The target is a DUF1285 domain-containing protein from Acetobacteraceae, and the sequence used here may represent just one domain of it.

Target sequence: MSSTTASAGPRLLPFLIRRDGTWLYRGSPIRRKAMLCLFSSMLTRDPAGQYWLQTPMERGIIQVEDAPFTAVELDFRGTCGRHQNLCFRTNMDELVCIGADHPLECDWDRPADEDCAAIPYIFLRNGQGAFPIRARLTRAVYYELAALAVPGQSAGRACLGVWSQDCFFPLSRLP

The binder is a minibinder of 71 residues.

Starting sequence: KKKKKRREKRLRKNFLRFIDELENYDELDEDEKEELRDLANEVKDFFIDFVKKYGDDEEAKKFKKFMKKIR

The two are predicted to dock like this:
């Protein structure tokens, strides 16, 4: 408790989470995993979409370029088919399996003339309001996932996608 | 709801991992020590609050010992 806040806005913390999942403190990468996991346990998102580190009595704004978590490992579980269970480990060692509670979100229906691949996100949880906290797949994990894709439909349109927990998640147009 | 045991276990796991890291402080090189001191001092109030919420008495003692060491 260092200030009265009579003239100050919210506390700004010198943390940036880059698109690739790296945390910077004053521009320098934080390397210690235990620190990263602990900080990520404090992460939340307010009703206006702003990211914070927050404890019961303290909070401070942080900057996040894209998503605050990255899915860095894919683990196939269960019986092959619609009921299979596709699970991901985040860069903060959180395990999440995609399905109705944690959908995979992908802008799969992109025009053929676009250069950028649509990298999927996993919905982890809501923040304090309706804004989501997500994990972005690394490109390597995306390629592993895409290799599991099968034909299916989304909103009446044929596409390629993956099954997990009896949910179909589209990834791309049919070739 | 009031039984989100899995979430609480994960938070406590991360806290214990952090406390274990603090016990190895003396074995760090000077650059690593400086990084840890700078980070710990930046978010000192957050750590104190986190320890109060999730730490037991022994863990709180370890944290206090660390904070004295980095003053």

The site on the target centers on a helical stretch from Lys33 to Met42, which presents the nonpolar side chains of Met35, Leu38, Phe39 and Met42. Neighboring strands and loops add Phe15, Tyr25, the segment from Leu53 to Gly60, and several arginines. The binder meets this surface with two helices and the loop between them.

All structures here are computed, and every effect on binding is a prediction drawn from them, not a measurement. Each variant is compared with the parent sequence, meaning the best design up to that point.

## Variant 1: Phe46Ile

Phe46Ile is predicted to hurt binding severely. In the binder's second helix, Phe46 lies against the target's Arg11, Leu13, Met42, Leu53, Thr55, Glu58 and Arg59. Isoleucine reaches only Met42 and Thr55, and nearby binder residues lose contacts too. Hydrophobic character alone appears insufficient: the smaller, branched side chain cannot cover the surface that the flat ring spans.

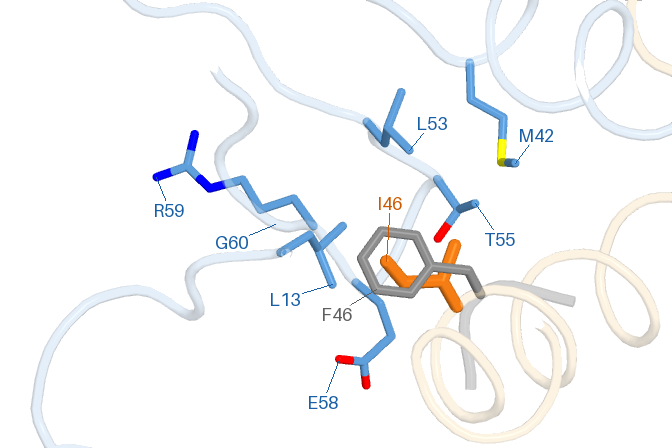
Phe46Ile beside target Leu13, Met42, Leu53, Thr55, Glu58 and Arg59, with the old side chain gray, the new one orange and target residues blue. In every panel, a dashed line is a polar contact in that particular model; the text goes by what most predictions agree on, which may be fewer bonds.

## Variant 2: Glu42Tyr

The Glu42Tyr variant is expected to lose much of its affinity. Glu42, also in the second helix, forms a salt bridge with target Arg26, a hydrogen bond to Tyr25 and a backbone hydrogen bond with Arg11. Tyrosine still touches the target's Pro14 and Tyr25 but makes none of these polar links, which probably accounts for the loss.

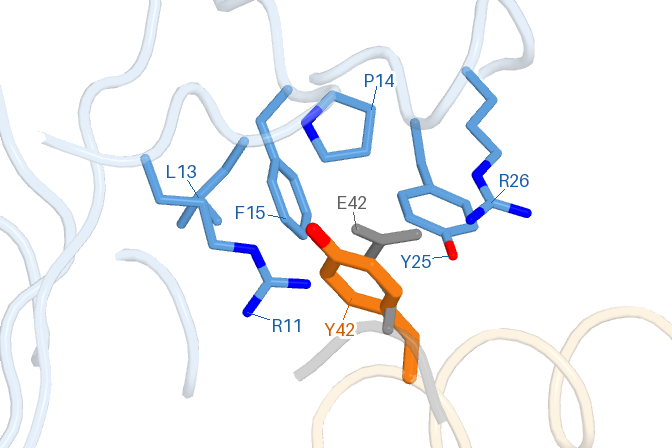
Glu42Tyr with target Arg11, Pro14, Tyr25 and Arg26.

## Variant 3: Glu35Arg

With Glu35Arg, the modeled grip on the target neither tightens nor loosens appreciably. Glu35, in the second helix, only grazes the target between Pro29 and Arg32. Arginine gains a hydrogen bond to the backbone of target Pro29 but brings its positive charge close to Arg31. The two effects may cancel, or both may be small. The parent sequence stays.

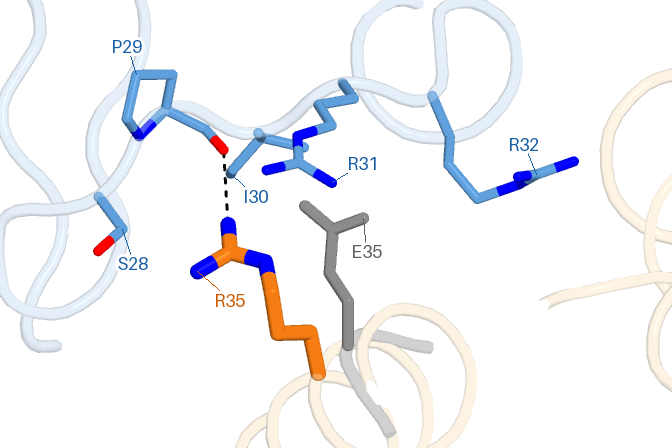
Glu35Arg near the target segment from Ser28 to Arg32.

## Variant 4: Phe18Trp

After Phe18Trp, the modeled interface is plausibly more stable. Phe18, in the binder's first helix, rests on target Met35 and Leu38, and tryptophan keeps the same partners. No new contact explains the gain, although the larger ring may cover this nonpolar patch more completely. Trp18 is carried forward in the parent sequence.

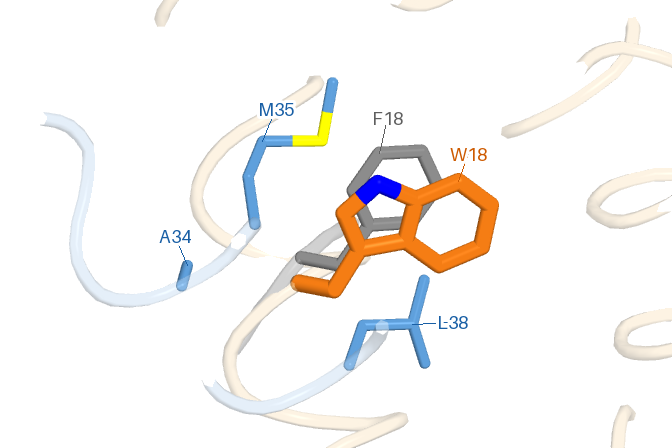
Phe18Trp with target Ala34, Met35 and Leu38.

## Variant 5: Asp45Lys

Asp45Lys is predicted to leave binding about as tight as before. Asp45, in the second helix, sits against the similarly charged target Glu58. Lysine removes the like-charge pairing and keeps the contact, but forms no salt bridge. Elsewhere, binder Asp38 hydrogen-bonds to target Tyr25, and binder Glu42 pairs with target Arg11. The apparent repulsion may have cost little, and the change is not kept.

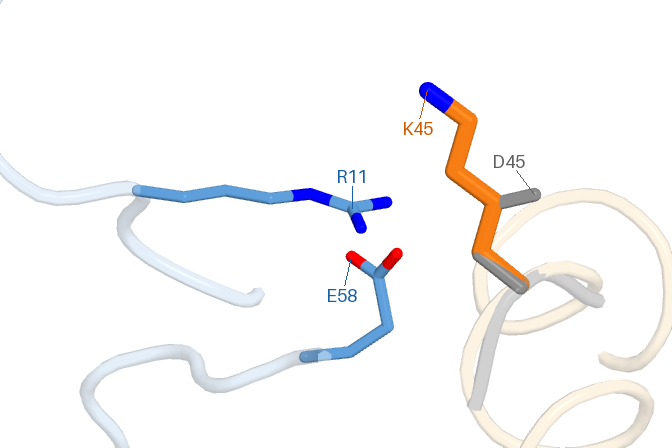
Asp45Lys with target Arg11 and Glu58.

## Variant 6: Asp49Leu

For Asp49Leu, the predicted outcome is a large loss of affinity. From the second helix, Asp49 lies along target Thr55, Pro56 and Met57, hydrogen-bonding to Thr55 and to the backbone of Met57. Leucine retains only a contact with Met57. Its side chain is similar in size but cannot accept hydrogen bonds, which points to those bonds as the important loss.

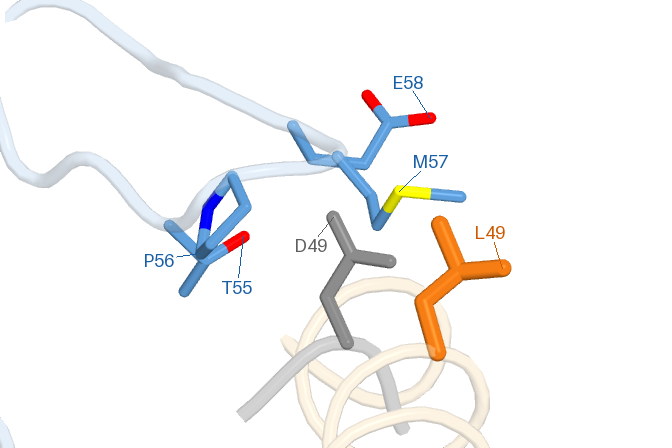
Asp49Leu with target Thr55, Pro56, Met57 and Glu58.

## Variant 7: Leu28Arg

Leu28Arg appears, in the model, to damage binding badly. Leu28 sits in the binder's connecting loop and only brushes target Arg32. Arginine puts a second positive charge there, and the salt bridge from binder Arg17 to target Asp93 also disappears. Since the leucine makes so little contact, repulsion and a disturbed fit are the likelier causes.

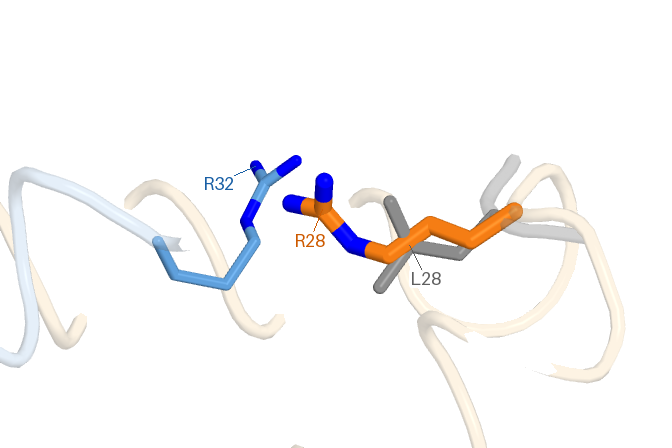
Leu28Arg beside target Arg32.

## Variant 8: Asp49Ala

The Asp49Ala variant is computed to have far lower affinity than the parent sequence. Like leucine, alanine touches only target Met57 and gives up the hydrogen bonds to Thr55 and the Met57 backbone. Because so small a side chain also fares poorly, crowding is unlikely to be the shared cause.

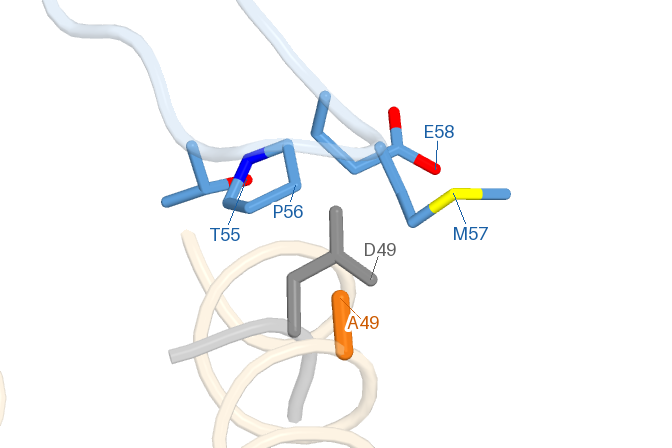
Asp49Ala with the target segment from Thr55 to Glu58.

## Variant 9: Asp49Val

The predicted grip of the Asp49Val variant loosens sharply. Again only the contact with target Met57 survives, and binder Lys53 also leaves target Pro56. Small, intermediate and larger nonpolar side chains thus give the same result, suggesting that this part of the target needs a hydrogen-bond acceptor. Asp49 remains.

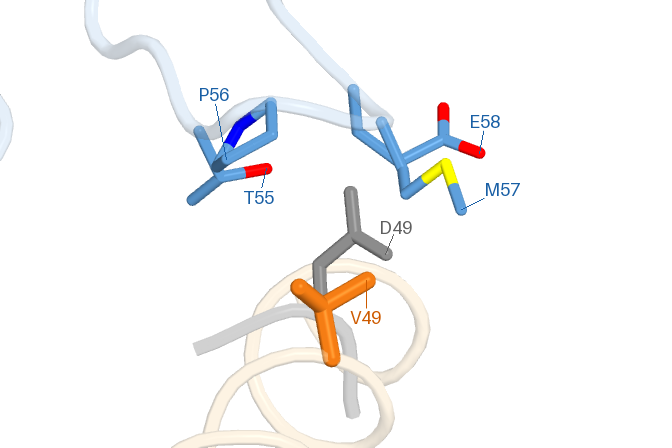
Asp49Val alongside target Thr55, Pro56, Met57 and Glu58.

## Variant 10: Arg10Thr

The modeled interface after Arg10Thr is about as stable as before. Arg10, in the first helix, touches target Glu94 without forming a salt bridge, and threonine preserves that contact. Binder Arg7 also gains a hydrogen bond to the backbone of target Ser41. The long, charged side chain at position 10 seems dispensable, but with no clear gain the parent sequence is unchanged.

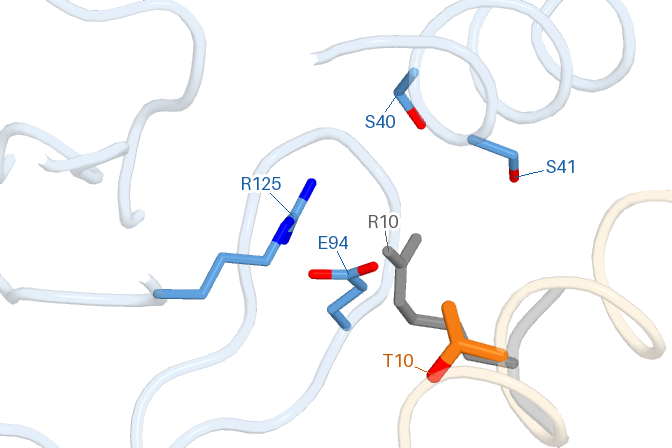
Arg10Thr with target Ser40, Ser41, Glu94 and Arg125.

## Variant 11: Glu21Asp

Glu21Asp probably tightens binding, according to the prediction. Glu21, in the first helix, forms a salt bridge with target Arg32 and lies against both that residue and Ala34. Aspartate keeps the bridge and the Ala34 contact, while its shorter chain no longer rests on Arg32. Binder Leu36 now meets that arginine, and binder Phe50 reaches target Thr55. A shorter, less flexible acid may hold the same ion pair while letting the helices settle more closely. Asp21 joins Trp18 in the parent sequence.

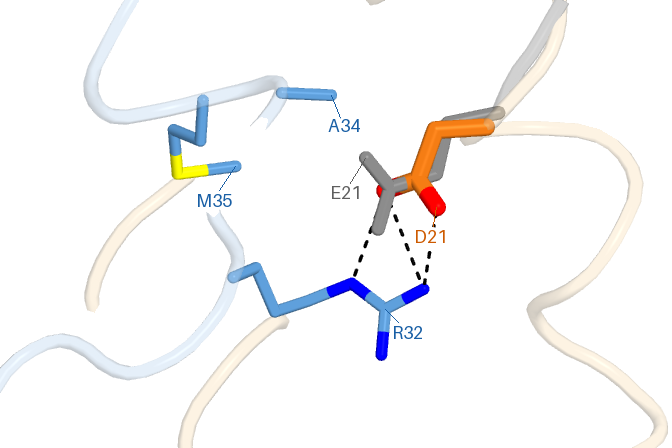
Glu21Asp with target Arg32, Ala34 and Met35.

## Variant 12: Glu35Gln

For Glu35Gln, the prediction is essentially unchanged affinity. Glu35 has no lasting contact with the target in the current parent sequence, whereas glutamine hydrogen-bonds to the backbone of target Ser28 and Pro29. Binder Asp29 and Glu32 also form salt bridges with target Arg31 and Arg32, respectively. As with arginine at this position, added bonds bring no clear benefit, perhaps because they merely replace bonds to water. Glu35 stays.

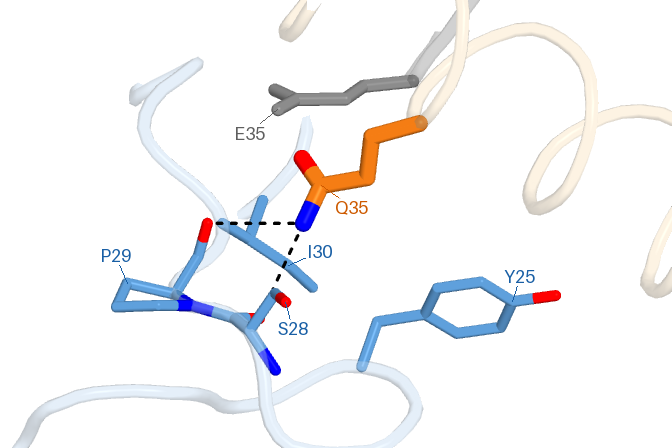
Glu35Gln with target Tyr25, Ser28, Pro29 and Ile30.

## Variant 13: Glu42Leu

Glu42Leu is predicted to weaken binding greatly. Leucine finds nonpolar partners in target Phe15 and Phe39 but abandons the links to Arg11, Tyr25 and Arg26. Binder Leu39 and Val43 also lose contact with target Ile30 and Phe15, respectively. Together with the tyrosine variant, this suggests that nonpolar packing cannot stand in for the glutamate's polar network.

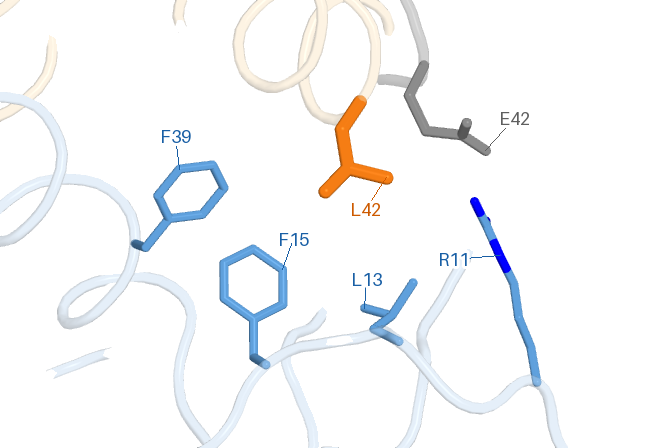
Glu42Leu, with the old binder laid onto the new pose, near target Arg11, Leu13, Phe15 and Phe39.

## Variant 14: Phe15Leu

The Phe15Leu variant is expected to keep roughly the affinity of the parent sequence. The binder's Phe15, in the first helix, makes only glancing contact with target Leu38, and leucine meets it more fully. Meanwhile binder Phe50 gains a contact with target Ser41, and binder Phe46 loses one with target Arg11. Either nonpolar residue seems adequate here, and the change is not adopted.

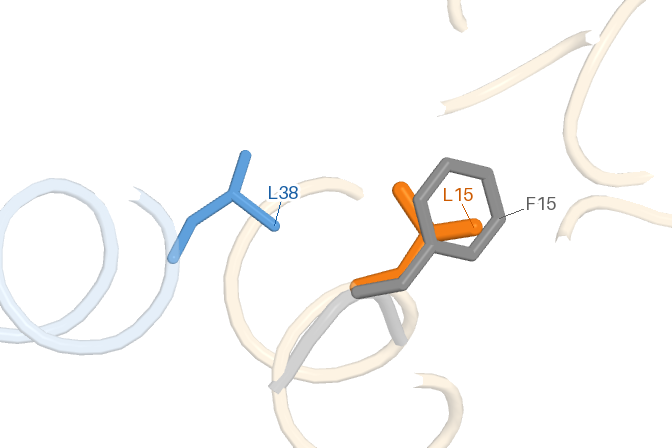
Phe15Leu beside target Leu38.

## Variant 15: Phe47Trp

With Phe47Trp, the computed grip stays much the same. Both rings extend from the second helix onto target Met35, Leu38 and Phe39. Binder Glu42 gains a salt bridge with target Arg11, but binder Trp18 loses target Met35 and binder Leu36 loses target Arg32. The larger ring may take up surface at its neighbors' expense. Phe47 is retained.

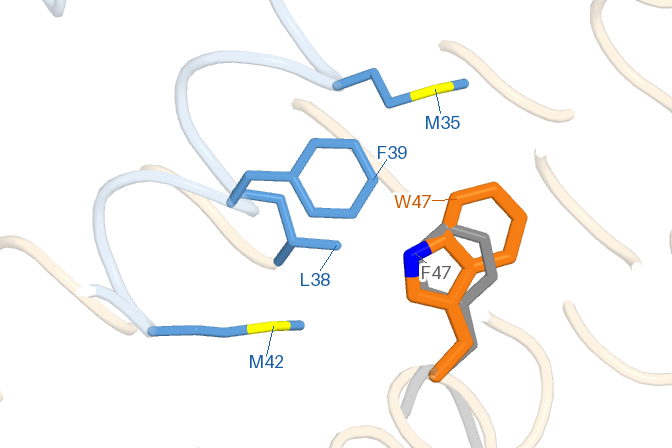
Phe47Trp with target Met35, Leu38, Phe39 and Met42.

## The resulting design

The best design overall carries Phe18Trp and Glu21Asp. It is predicted to bind better than the starting sequence, and its interface is modeled with confidence.

Final sequence: KKKKKRREKRLRKNFLRWIDDLENYDELDEDEKEELRDLANEVKDFFIDFVKKYGDDEEAKKFKKFMKKIR

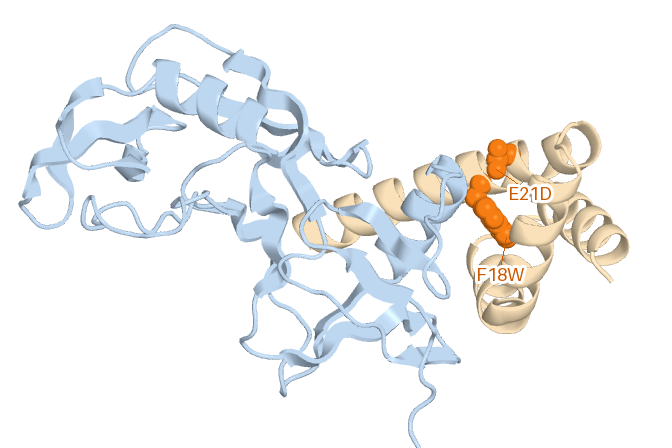
The final complex, with the target pale blue, the binder pale orange and the side chains that differ from the start as orange spheres.

## What the target asks of a binder

The predictions favor a nonpolar center secured by well-placed acids. At binder position 46 they favor a broad aromatic ring, reaching from target Leu13 and Met42 to Arg59. Over target Met35 and Leu38, tryptophan is preferred to phenylalanine at position 18, while either serves at 47. Binder Leu39, Val43 and Phe50 complete the nonpolar face, though none is tested directly.

The favored acids are Glu42, facing target Tyr25 and Arg26; Asp49, bonding to target Thr55 and the Met57 backbone; and the short Asp21, paired with target Arg32. Binder positions 10, 15, 35 and 45 tolerate the changes tried, and neither extra hydrogen bonds nor relief of a like-charge pairing clearly helps there.

The predictions argue against trading the ring at position 46 for a smaller aliphatic side chain, replacing the acids at 42 or 49 with hydrophobic residues, and placing a positive charge at position 28, next to the target's Arg32.